Mutating an antibody Fv against an HxlR family regulator

The target, a DNA-binding HxlR family transcriptional regulator from Catenuloplanes (possibly one domain of it): MTTQDAVDQLAASVFARHCTSRGILEDVAGKWGVLALAALNGGTYRFNALRRRVDGVSEKMLAQTLQALERDGLVRRDVQATIPPRVEYSLTPFGATVAGKVVELVELIQDEVDRRNVG

The starting Fv: VH: EVQLVESGGGLVQPDGSLRLSCAVSGYYDINKFTMNWIRQTPGKGLEWVASVNPKGTTYYNPSVKGRITISRDGSKNTFYLQMNSLRAEDTAVYYCAKTKELLVFKFLDVWGQGTLVTVSS VL: DIQLTQSPSSLSASVGDRVTITCRASKSGSLGIPILINWYQQKPGRAPKLLIYATKHLKSGVPSRFSGSGSGTDFTLTISSLQPEDFATYYCQQFEGDVGTFGQGTKVEIK

Modelled complex:
């Protein structure tokens, strides 16, 4: 198996329409998934705090994003027994690993953009 | 690469005035990022002094409010710190430093080398 | 108004030592927003240099012996095996919006 064959097989598995890994990638790479994961990488948030941190997201879009990320095993949703009930969001261990890679990717892109603009 | 060069420091008497400049090179629109002034007294730590964001909103440390004004001039690619009614405790090295926003994170990614302000009696 | 207190103010260590510096915030982030701590290194006569942003993210080009951790009000910078070039002063820092706050610094000296 050549190095190009391994790369092709990896790309094909990610692009398979019904593959579990593609579904997770789509949720992570979505407009609000990247920002939500990055924010949660900094700690535990109540919903409205997370909405304030992710500027521009509607309540509905953030809720849908978090539900998808929870379903994917990246986000944990904890309901606190308070009055009214307090809902907190945090990353699972897998979610923290994914969020770290997302931050690394964005930093790489920003470093290149910065290099083009000054160089 | 973005580079910041401070100037305008020097010796000034108490109650005097001084204007510091932060010249920005390697960046085409300084109106799109937040600039900070940070000072450091000899042998002491860093103290945040002021910032101006892209909307032109300014923020100040309470210790300097009313005496210090931060501003910018996009036509000259320069930020300024106007310092009035100077006191001995204002003696410090003054840095300008750029806020980088990465996703939801903020940090100071580029610093100038600093300019010394000495307020002597 | 979040204040940052570093501990210790100074320390002496030998090359190869594990060094831990703490940064404590006077309160947790307002409105349920966690505090994120940035760490800077400063050598005499030089401007500060970013090491770590958002509590635990190592800035590219910074050696992997540096790491950051913490949550709530308690944060740490760790140097796993101190090198000669690591003798410097270290500062924690955070932003509330566009308002910054620094810790008082921790000087790391050769023993």
């Amino acid at each position: 198996m050549t190095t190009q064959d391994a790369v092709d097989q990896l790309a094909a598995s990610v692009f398979a329409r019904h593959c579990t890994s593609r579904g997770i990638l789509e949720d992570v790479a979505g407009k609000w998934g990247v920002l939500a994961l990055a924010a949660l990488n900094g700690g535990t948030y109540r919903f409205n705090a997370l909405r304030r941190r992710v500027d521009g997201v509607s309540e509905k879009m953030l809720a849908q994003t978090l539900q998808a990320l929870e379903r994917d095993g990246l986000v944990r949703r904890d309901v606190q027994a308070t009055i009214p009930p307090r809902v907190e969001y945090s990353l699972t261990p897998f979610g923290a690993t994914v969020a770290g890679k997302v931050v690394e990717l964005v930093e790489l892109i920003q470093d290149e953009v910065d290099r083009r603009n000054v160089g | 690469e973005v580079q910041l060069v401070e100037s305008g420091g020097g010796l000034v008497q108490p109650d005097g005035s001084l204007r510091l400049s932060c010249a920005v090179s390697g960046y085409y629109d300084i109106n799109k990022f937040t600039m900070n002034w940070i000072r450091q007294t000899p042998g002491k730590g860093l103290e945040w002094v002021a910032s101006v964001n892209p909307k032109g909103t300014t923020y100040y440390n309470p210790s300097v409010k009313g005496r210090i004004t931060i501003s910018r001039d996009g036509s000259k690619n320069t930020f300024y710190l106007q310092m009035n009614s100077l006191r001995a405790e204002d003696t410090a090295v003054y840095y300008c430093a750029k806020t980088k926003e990465l996703l939801v994170f903020k940090f100071l990614d580029v610093w100038g080398q600093g300019t010394l302000v000495t307020v002597s009696s | 108004d979040i204040q940052l207190t570093q501990s210790p103010s100074s320390l002496s260590a030998s090359v190869g030592d594990r060094v831990t510096i703490t940064c404590r915030a006077s309160k947790s982030g307002s409105l349920g927003i966690p505090i994120l701590i940035n760490w800077y290194q400063q050598k005499p006569g030089r401007a500060p240099k970013l090491l770590i942003y958002a509590t635990k993210h190592l800035k590219s080009g910074v050696p992997s012996r540096f790491s950051g951790s913490g949550s709530g009000t308690d944060f740490t910078l760790t140097i796993s095996s101190l090198q000669p070039e690591d003798f410097a002063t270290y500062y924690c820092q955070q932003f509330e919006g566009d308002v910054g706050t620094f810790g008082q610094g921790t000087k790391v000296e050769i023993k």

The site was mostly helical. The heavy-chain CDR-H3 lay across a hydrophobic patch formed by the target's Leu35, Ala38, Val103 and Val106, and reached an acidic stretch running from Glu107 to Asp114. The light chain met that stretch too, along with the target's Asn41, its Gly43–Tyr45 loop and the helix bearing Arg52. Numbering is sequential along each chain. All structures and binding effects described here were computed, not measured.

1. With glutamine in place of light-chain Leu31 and asparagine in place of light-chain Tyr53, the first variant underperformed the starting design in silico. Leu31 had rested against the target's Arg52, while Tyr53 had covered its Val103 and hydrogen-bonded to Glu107. The new complex could not be modelled reliably, so neither mutation could be singled out.

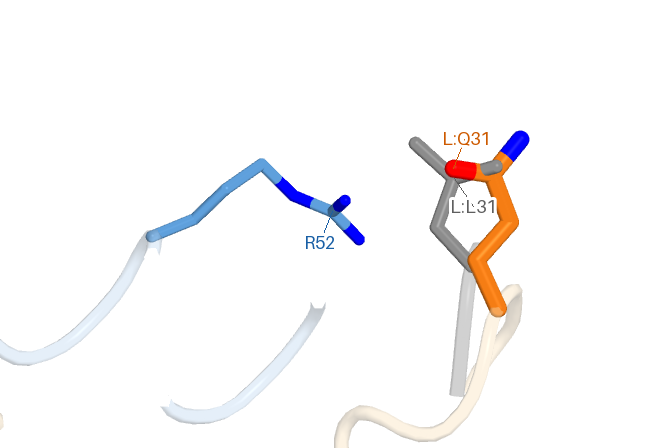
Glutamine in place of light-chain Leu31 near target Arg52, with the old side chain gray, the new one orange and the target blue. Each close-up shows one of several predicted models, with close polar atoms joined by dashes; the text counts only contacts that most of the models share.

2. Phenylalanine in place of light-chain Pro34 underperformed in silico. The proline had sat against the target's Gly43 and Tyr45. No dependable pose emerged for the variant, though a large, flat ring may be hard to fit against that loop.

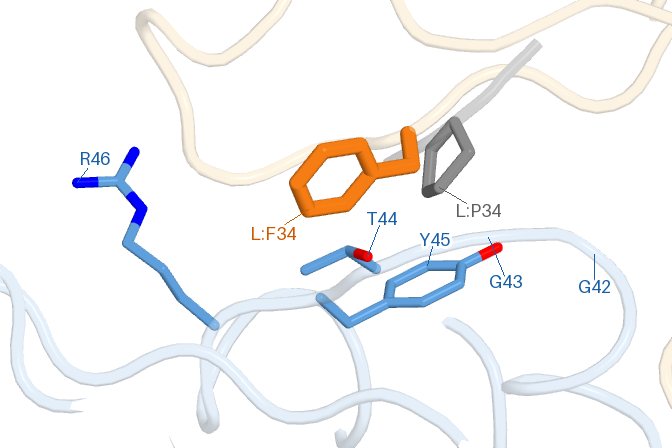
Phenylalanine in place of light-chain Pro34, with target Gly42 through Arg46.

3. Threonine in place of heavy-chain Lys100, glycine in place of light-chain Ile33 and lysine in place of light-chain Tyr53 together underperformed in silico. Threonine gave up the salt bridge to the target's Asp114, and glycine only grazed the Ala49 that isoleucine had leaned on. The new lysine paired with target Glu107 but left Val103, while light-chain Lys59 lost its bridges to Glu107 and Asp111. A new backbone hydrogen bond from light-chain Gly32 to target Arg46 apparently did not compensate.

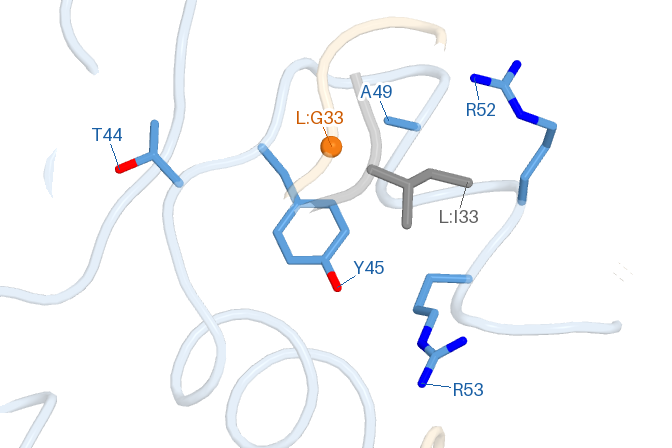
Glycine in place of light-chain Ile33, with target Thr44, Tyr45, Ala49, Arg52 and Arg53.

4. The next variant, with tryptophan in place of heavy-chain Phe105 and asparagine in place of light-chain Leu31, underperformed by a wide margin in silico. Phe105 had lain against the target's Ala38 and Val103, and Leu31 against its Arg52. The larger ring might have crowded the hydrophobic patch, but with two mutations and an uncertain pose that remained a guess.

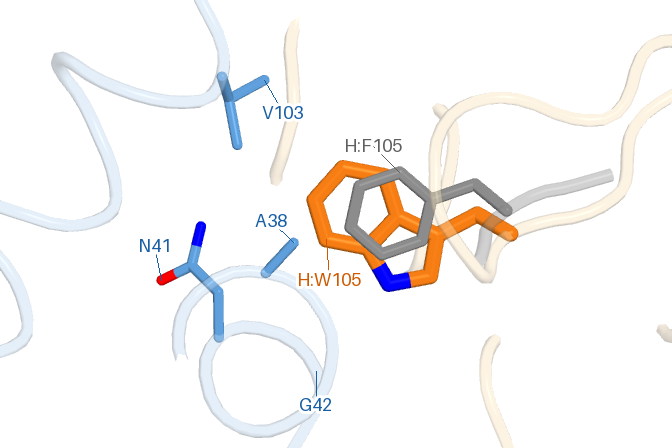
Tryptophan in place of heavy-chain Phe105, with target Ala38, Asn41, Gly42 and Val103.

5. Phenylalanine in place of heavy-chain Leu103, tyrosine in place of light-chain Ile33 and asparagine in place of light-chain Tyr53 underperformed as a set in silico. The new tyrosine spread over the target's Tyr45, Ala49, Arg52 and Arg53, hydrogen-bonding to Arg52. However, both the phenylalanine and the asparagine lost touch with target Val103, the asparagine also left Glu107, and heavy-chain Phe105 came away from target Ala38. Poorer coverage of the hydrophobic patch may have outweighed the gains.

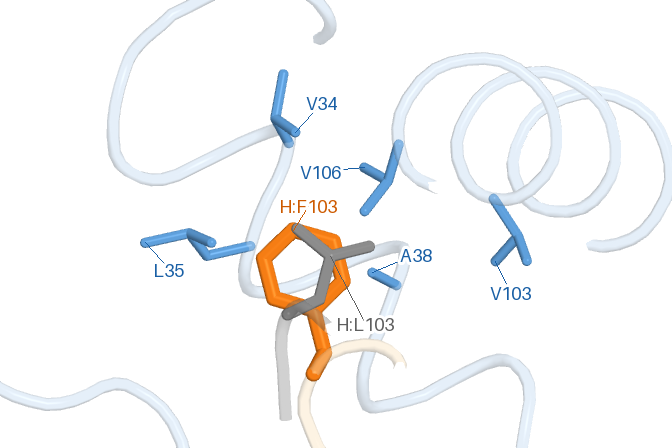
Phenylalanine in place of heavy-chain Leu103, with target Val34, Leu35, Ala38, Val103 and Val106.

6. Alanine in place of heavy-chain Gly26, leucine in place of heavy-chain Tyr28 and tryptophan in place of light-chain Tyr53 also underperformed in silico. The heavy-chain positions lost their faint contact around the target's Asn117. Tryptophan reproduced the tyrosine's contacts with target Val103 and Glu107, and heavy-chain Lys100 gained a bridge to target Asp111. Light-chain Lys59 again lost its salt bridges, which may have contributed.

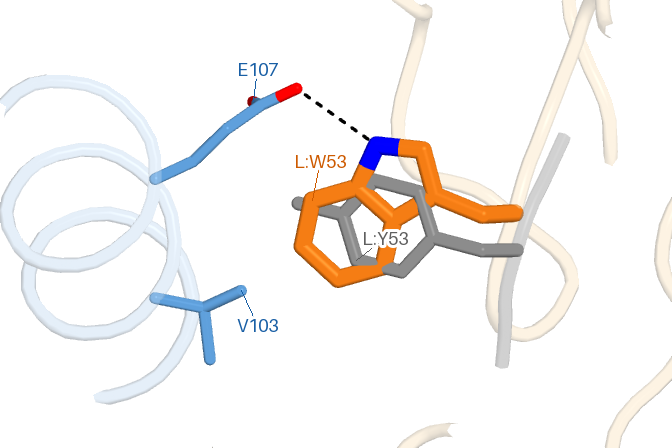
Tryptophan in place of light-chain Tyr53, with target Val103 and Glu107.

7. A variant with arginine in place of light-chain Tyr53 and glutamate in place of light-chain Lys56 underperformed in silico. Arginine bridged to the target's Glu107 but left Val103, and glutamate abandoned the lysine's hydrogen bonds to target Asn41. As in variant 3, a positive charge at position 53 seemed to take over from light-chain Lys59, whose bridges disappeared. The starting design remained the running best.

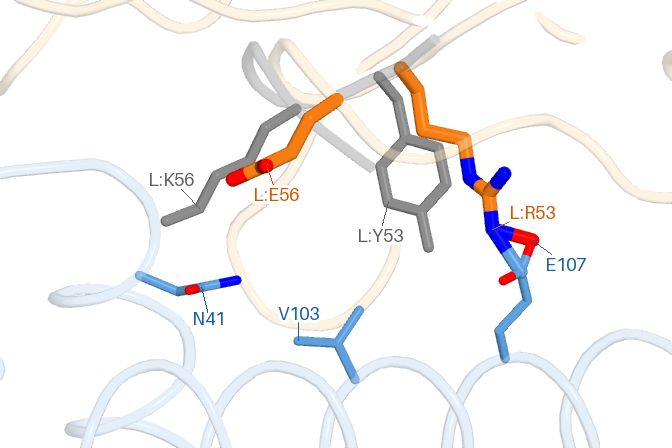
Arginine in place of light-chain Tyr53 and glutamate in place of light-chain Lys56, with target Asn41, Val103 and Glu107.

8. Isoleucine in place of light-chain Pro34 outperformed the starting design in silico and became the running best. It kept the contacts with the target's Gly43 and Tyr45 and added a backbone hydrogen bond to Arg53. In the heavy chain, Leu103 now reached target Val34 and Val104 reached Leu35, although Leu102 slipped off Gln110. Removing the proline ring may have let CDR-L1 settle differently, while the branched side chain still fitted where phenylalanine apparently had not.

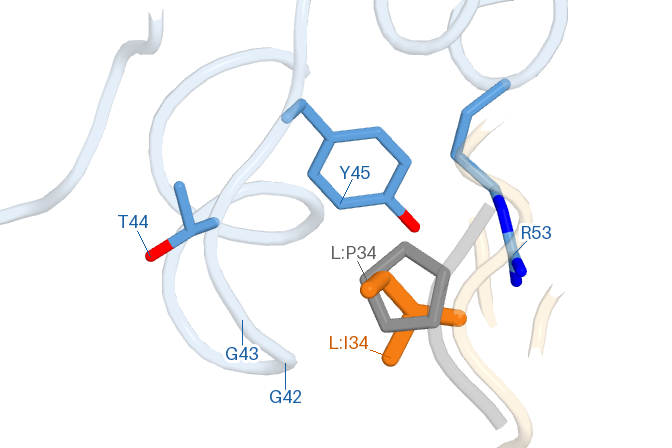
Isoleucine in place of light-chain Pro34, with target Gly42 through Tyr45 and Arg53.

9. Arginine in place of heavy-chain Lys100 underperformed the new running best badly in silico. Like lysine, it touched the target's Gln110 and bridged to Asp114, so the local contacts did not explain the drop. Farther away, light-chain Leu31 and Ser60 lost hydrogen bonds to target Arg52 and Glu107, respectively, hinting at a shift of the whole Fv.

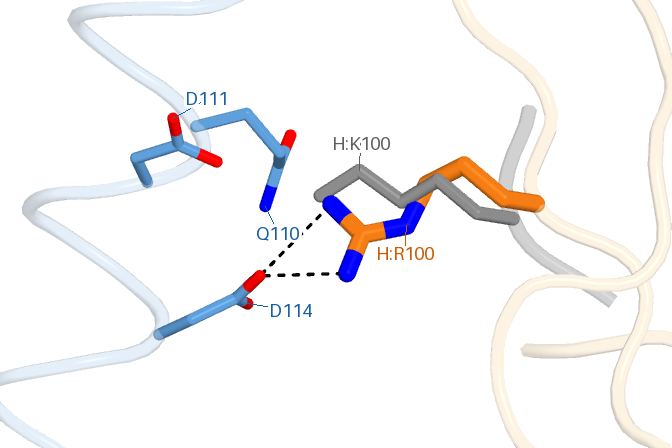
Arginine in place of heavy-chain Lys100, with target Gln110, Asp111 and Asp114.

10. On its own, tryptophan in place of light-chain Tyr53 underperformed heavily in silico. The tyrosine had offered a ring to the target's Val103 and a hydroxyl to Glu107, and without it the complex could not be placed with confidence. Tryptophan had made those same contacts in variant 6, so its bulk may have disturbed the surroundings rather than prevented contact.

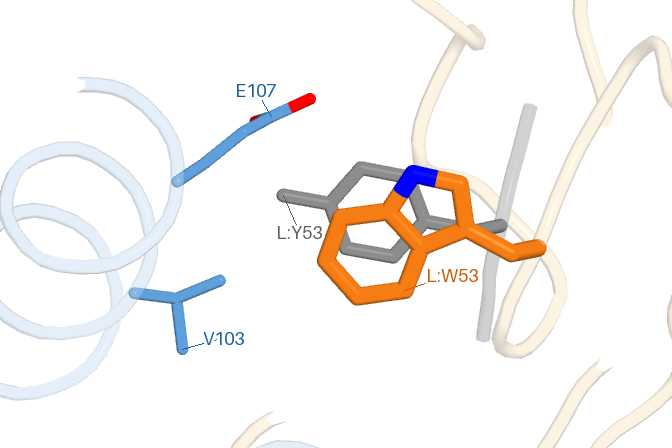
Tryptophan in place of light-chain Tyr53, beside target Val103 and Glu107.

11. Glutamine in place of heavy-chain Leu102 underperformed the running best in silico. It still touched the target's Val106 and Glu107 and even reached Gln110, but a polar amide is probably a poorer partner for valine than leucine is. Light-chain Ser60 also lost its hydrogen bond to target Glu107, and heavy-chain Tyr27 left target Val118.

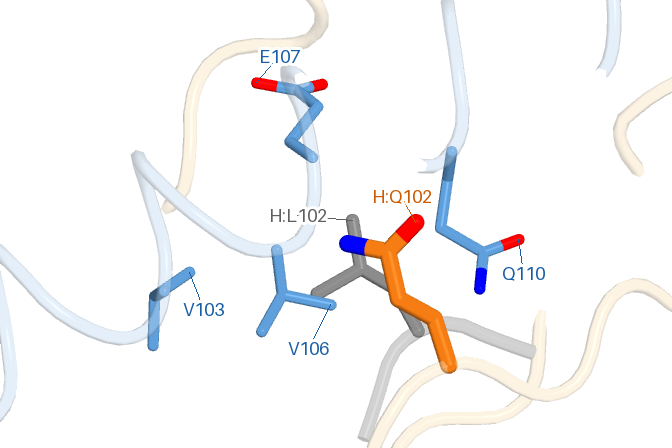
Glutamine in place of heavy-chain Leu102, with target Val103, Val106, Glu107 and Gln110.

12. Tryptophan in place of heavy-chain Leu102, combined with leucine in place of light-chain Lys59, greatly underperformed in silico. The first put a bulky ring at the position facing the target's Val106, and the second removed the charge that had paired with Glu107 and Asp111. Either could have been costly, and the modelled complex was too uncertain to tell.

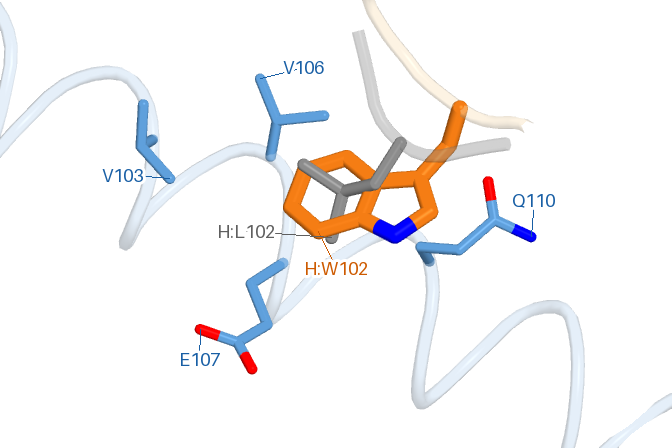
Tryptophan in place of heavy-chain Leu102, with target Val103, Val106, Glu107 and Gln110.

13. With aspartate in place of light-chain Leu31 and phenylalanine in place of light-chain His57, the Fv outperformed the running best in silico, and both were carried forward. Aspartate kept the backbone hydrogen bond to the target's Arg52 and lay against it, a plausible match of charges although no salt bridge appeared. Phenylalanine traded the histidine's hydrogen bond to target Asn41 for packing and stayed on Val103, which should suit a nonpolar ring. Light-chain Ile34 lost its bond to target Arg53. Neither mutation was tested alone.

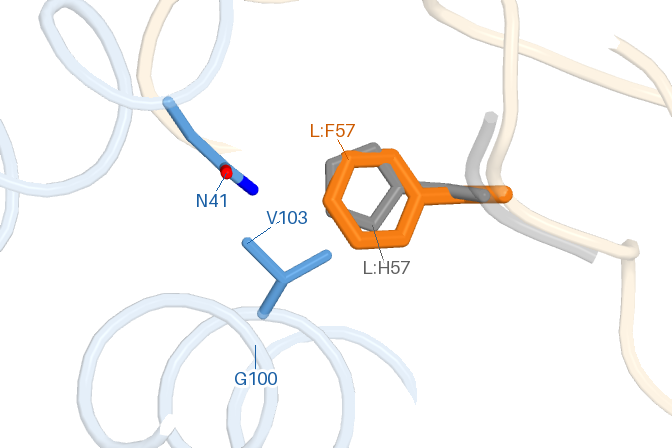
Phenylalanine in place of light-chain His57, with target Asn41, Gly100 and Val103.

14. Three heavy-chain mutations, tyrosine in place of Asn31, arginine in place of Lys100 and lysine in place of Glu101, together outperformed in silico and gave the next running best. Arginine now bridged to the target's Asp111 as well as Asp114 and hydrogen-bonded to Gln110, as did the new lysine's backbone. Tyr31 made no lasting contact, but heavy-chain Tyr27 gained a backbone bond to target Asn117, and Tyr28 settled against Asp114. Reversing the charge at position 101 may have suited this acidic helix. Since arginine alone had fared badly in variant 9, the gain belonged to the combination in this background.

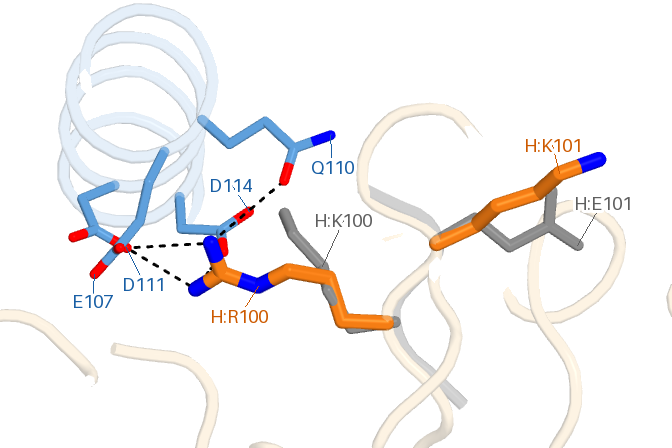
Arginine in place of heavy-chain Lys100 and lysine in place of heavy-chain Glu101, with target Glu107, Gln110, Asp111 and Asp114.

15. Tyrosine in place of heavy-chain Leu102 underperformed sharply in silico. It stayed against the target's Val106 and Glu107 and added hydrogen bonds to that helix's backbone, but lost Gln110. Heavy-chain Lys101 gained a bridge to target Asp55, while heavy-chain Tyr27 and Tyr28 lost their bonds to the backbone of target Asn117 and Asp114. The larger ring may have tilted the heavy chain away from the end of the helix.

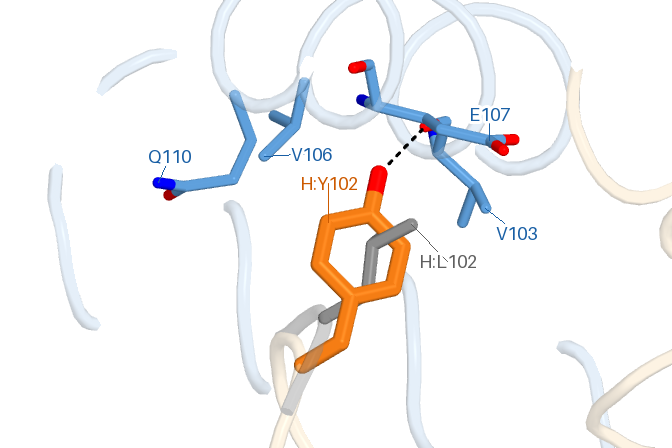
Tyrosine in place of heavy-chain Leu102, with target Val103, Val106, Glu107 and Gln110.

16. Arginine in place of light-chain Ile34 and phenylalanine in place of light-chain Tyr53 underperformed the running best in silico. Isoleucine had by now covered the target's Gly42 through Tyr45, whereas arginine held only Tyr45. Phenylalanine preserved the packing against target Val103 and Glu107 but had no hydroxyl to bond with the glutamate. Light-chain Lys56 also lost its bond to the backbone of target Asn41. Any of these losses could have mattered.

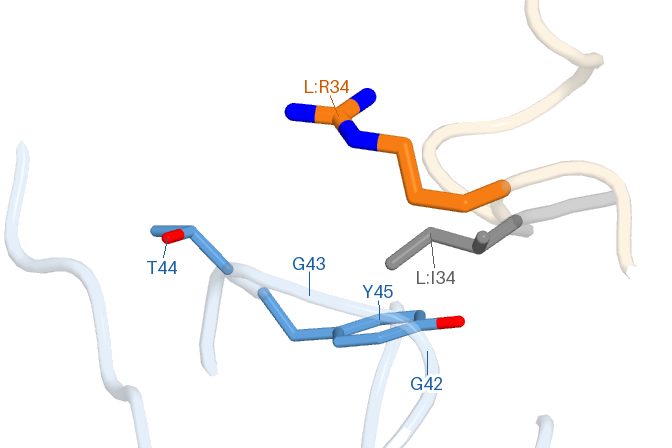
Arginine in place of light-chain Ile34, with target Gly42 through Tyr45.

Variant 14 was the best overall, far outperforming the starting design in silico with a confidently predicted interface. It carried heavy-chain Tyr31, Arg100 and Lys101 and light-chain Asp31, Ile34 and Phe57.

Its sequence: VH: EVQLVESGGGLVQPDGSLRLSCAVSGYYDIYKFTMNWIRQTPGKGLEWVASVNPKGTTYYNPSVKGRITISRDGSKNTFYLQMNSLRAEDTAVYYCAKTRKLLVFKFLDVWGQGTLVTVSS VL: DIQLTQSPSSLSASVGDRVTITCRASKSGSDGIIILINWYQQKPGRAPKLLIYATKFLKSGVPSRFSGSGSGTDFTLTISSLQPEDFATYYCQQFEGDVGTFGQGTKVEIK

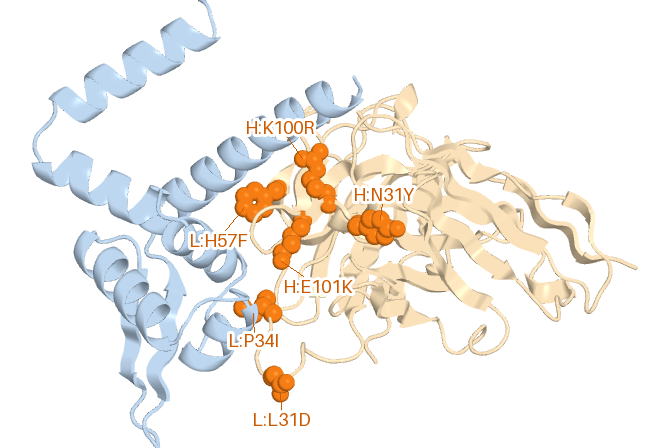
The final complex, with the target pale blue, the Fv pale orange and the side chains that differ from the start as orange spheres.

The predictions favored covering the target's hydrophobic patch with heavy-chain Leu102, Leu103, Val104 and Phe105, helped by light-chain Phe57. Leucine did better at heavy-chain 102 than the polar or aromatic alternatives tried, and larger rings at 103 and 105 appeared only in underperforming combinations. Light-chain 53 was best left as tyrosine, whose ring met target Val103 while its hydroxyl met Glu107. Light-chain 34 favored a branched aliphatic side chain against the target's Gly42–Tyr45 stretch, rather than proline or phenylalanine.

Around that core, the predictions favored complementary polar partners: light-chain Asp31 beside target Arg52, light-chain Lys56 at Asn41, and light-chain Lys59 and heavy-chain Arg100 along the acidic helix, with heavy-chain Tyr27 and Tyr28 at its end. Arg100 was favored only in a design that also carried heavy-chain Lys101 and Tyr31. The changes to avoid were extra bulk over the patch and new contacts gained at the expense of existing ones, especially the salt bridges of light-chain Lys59.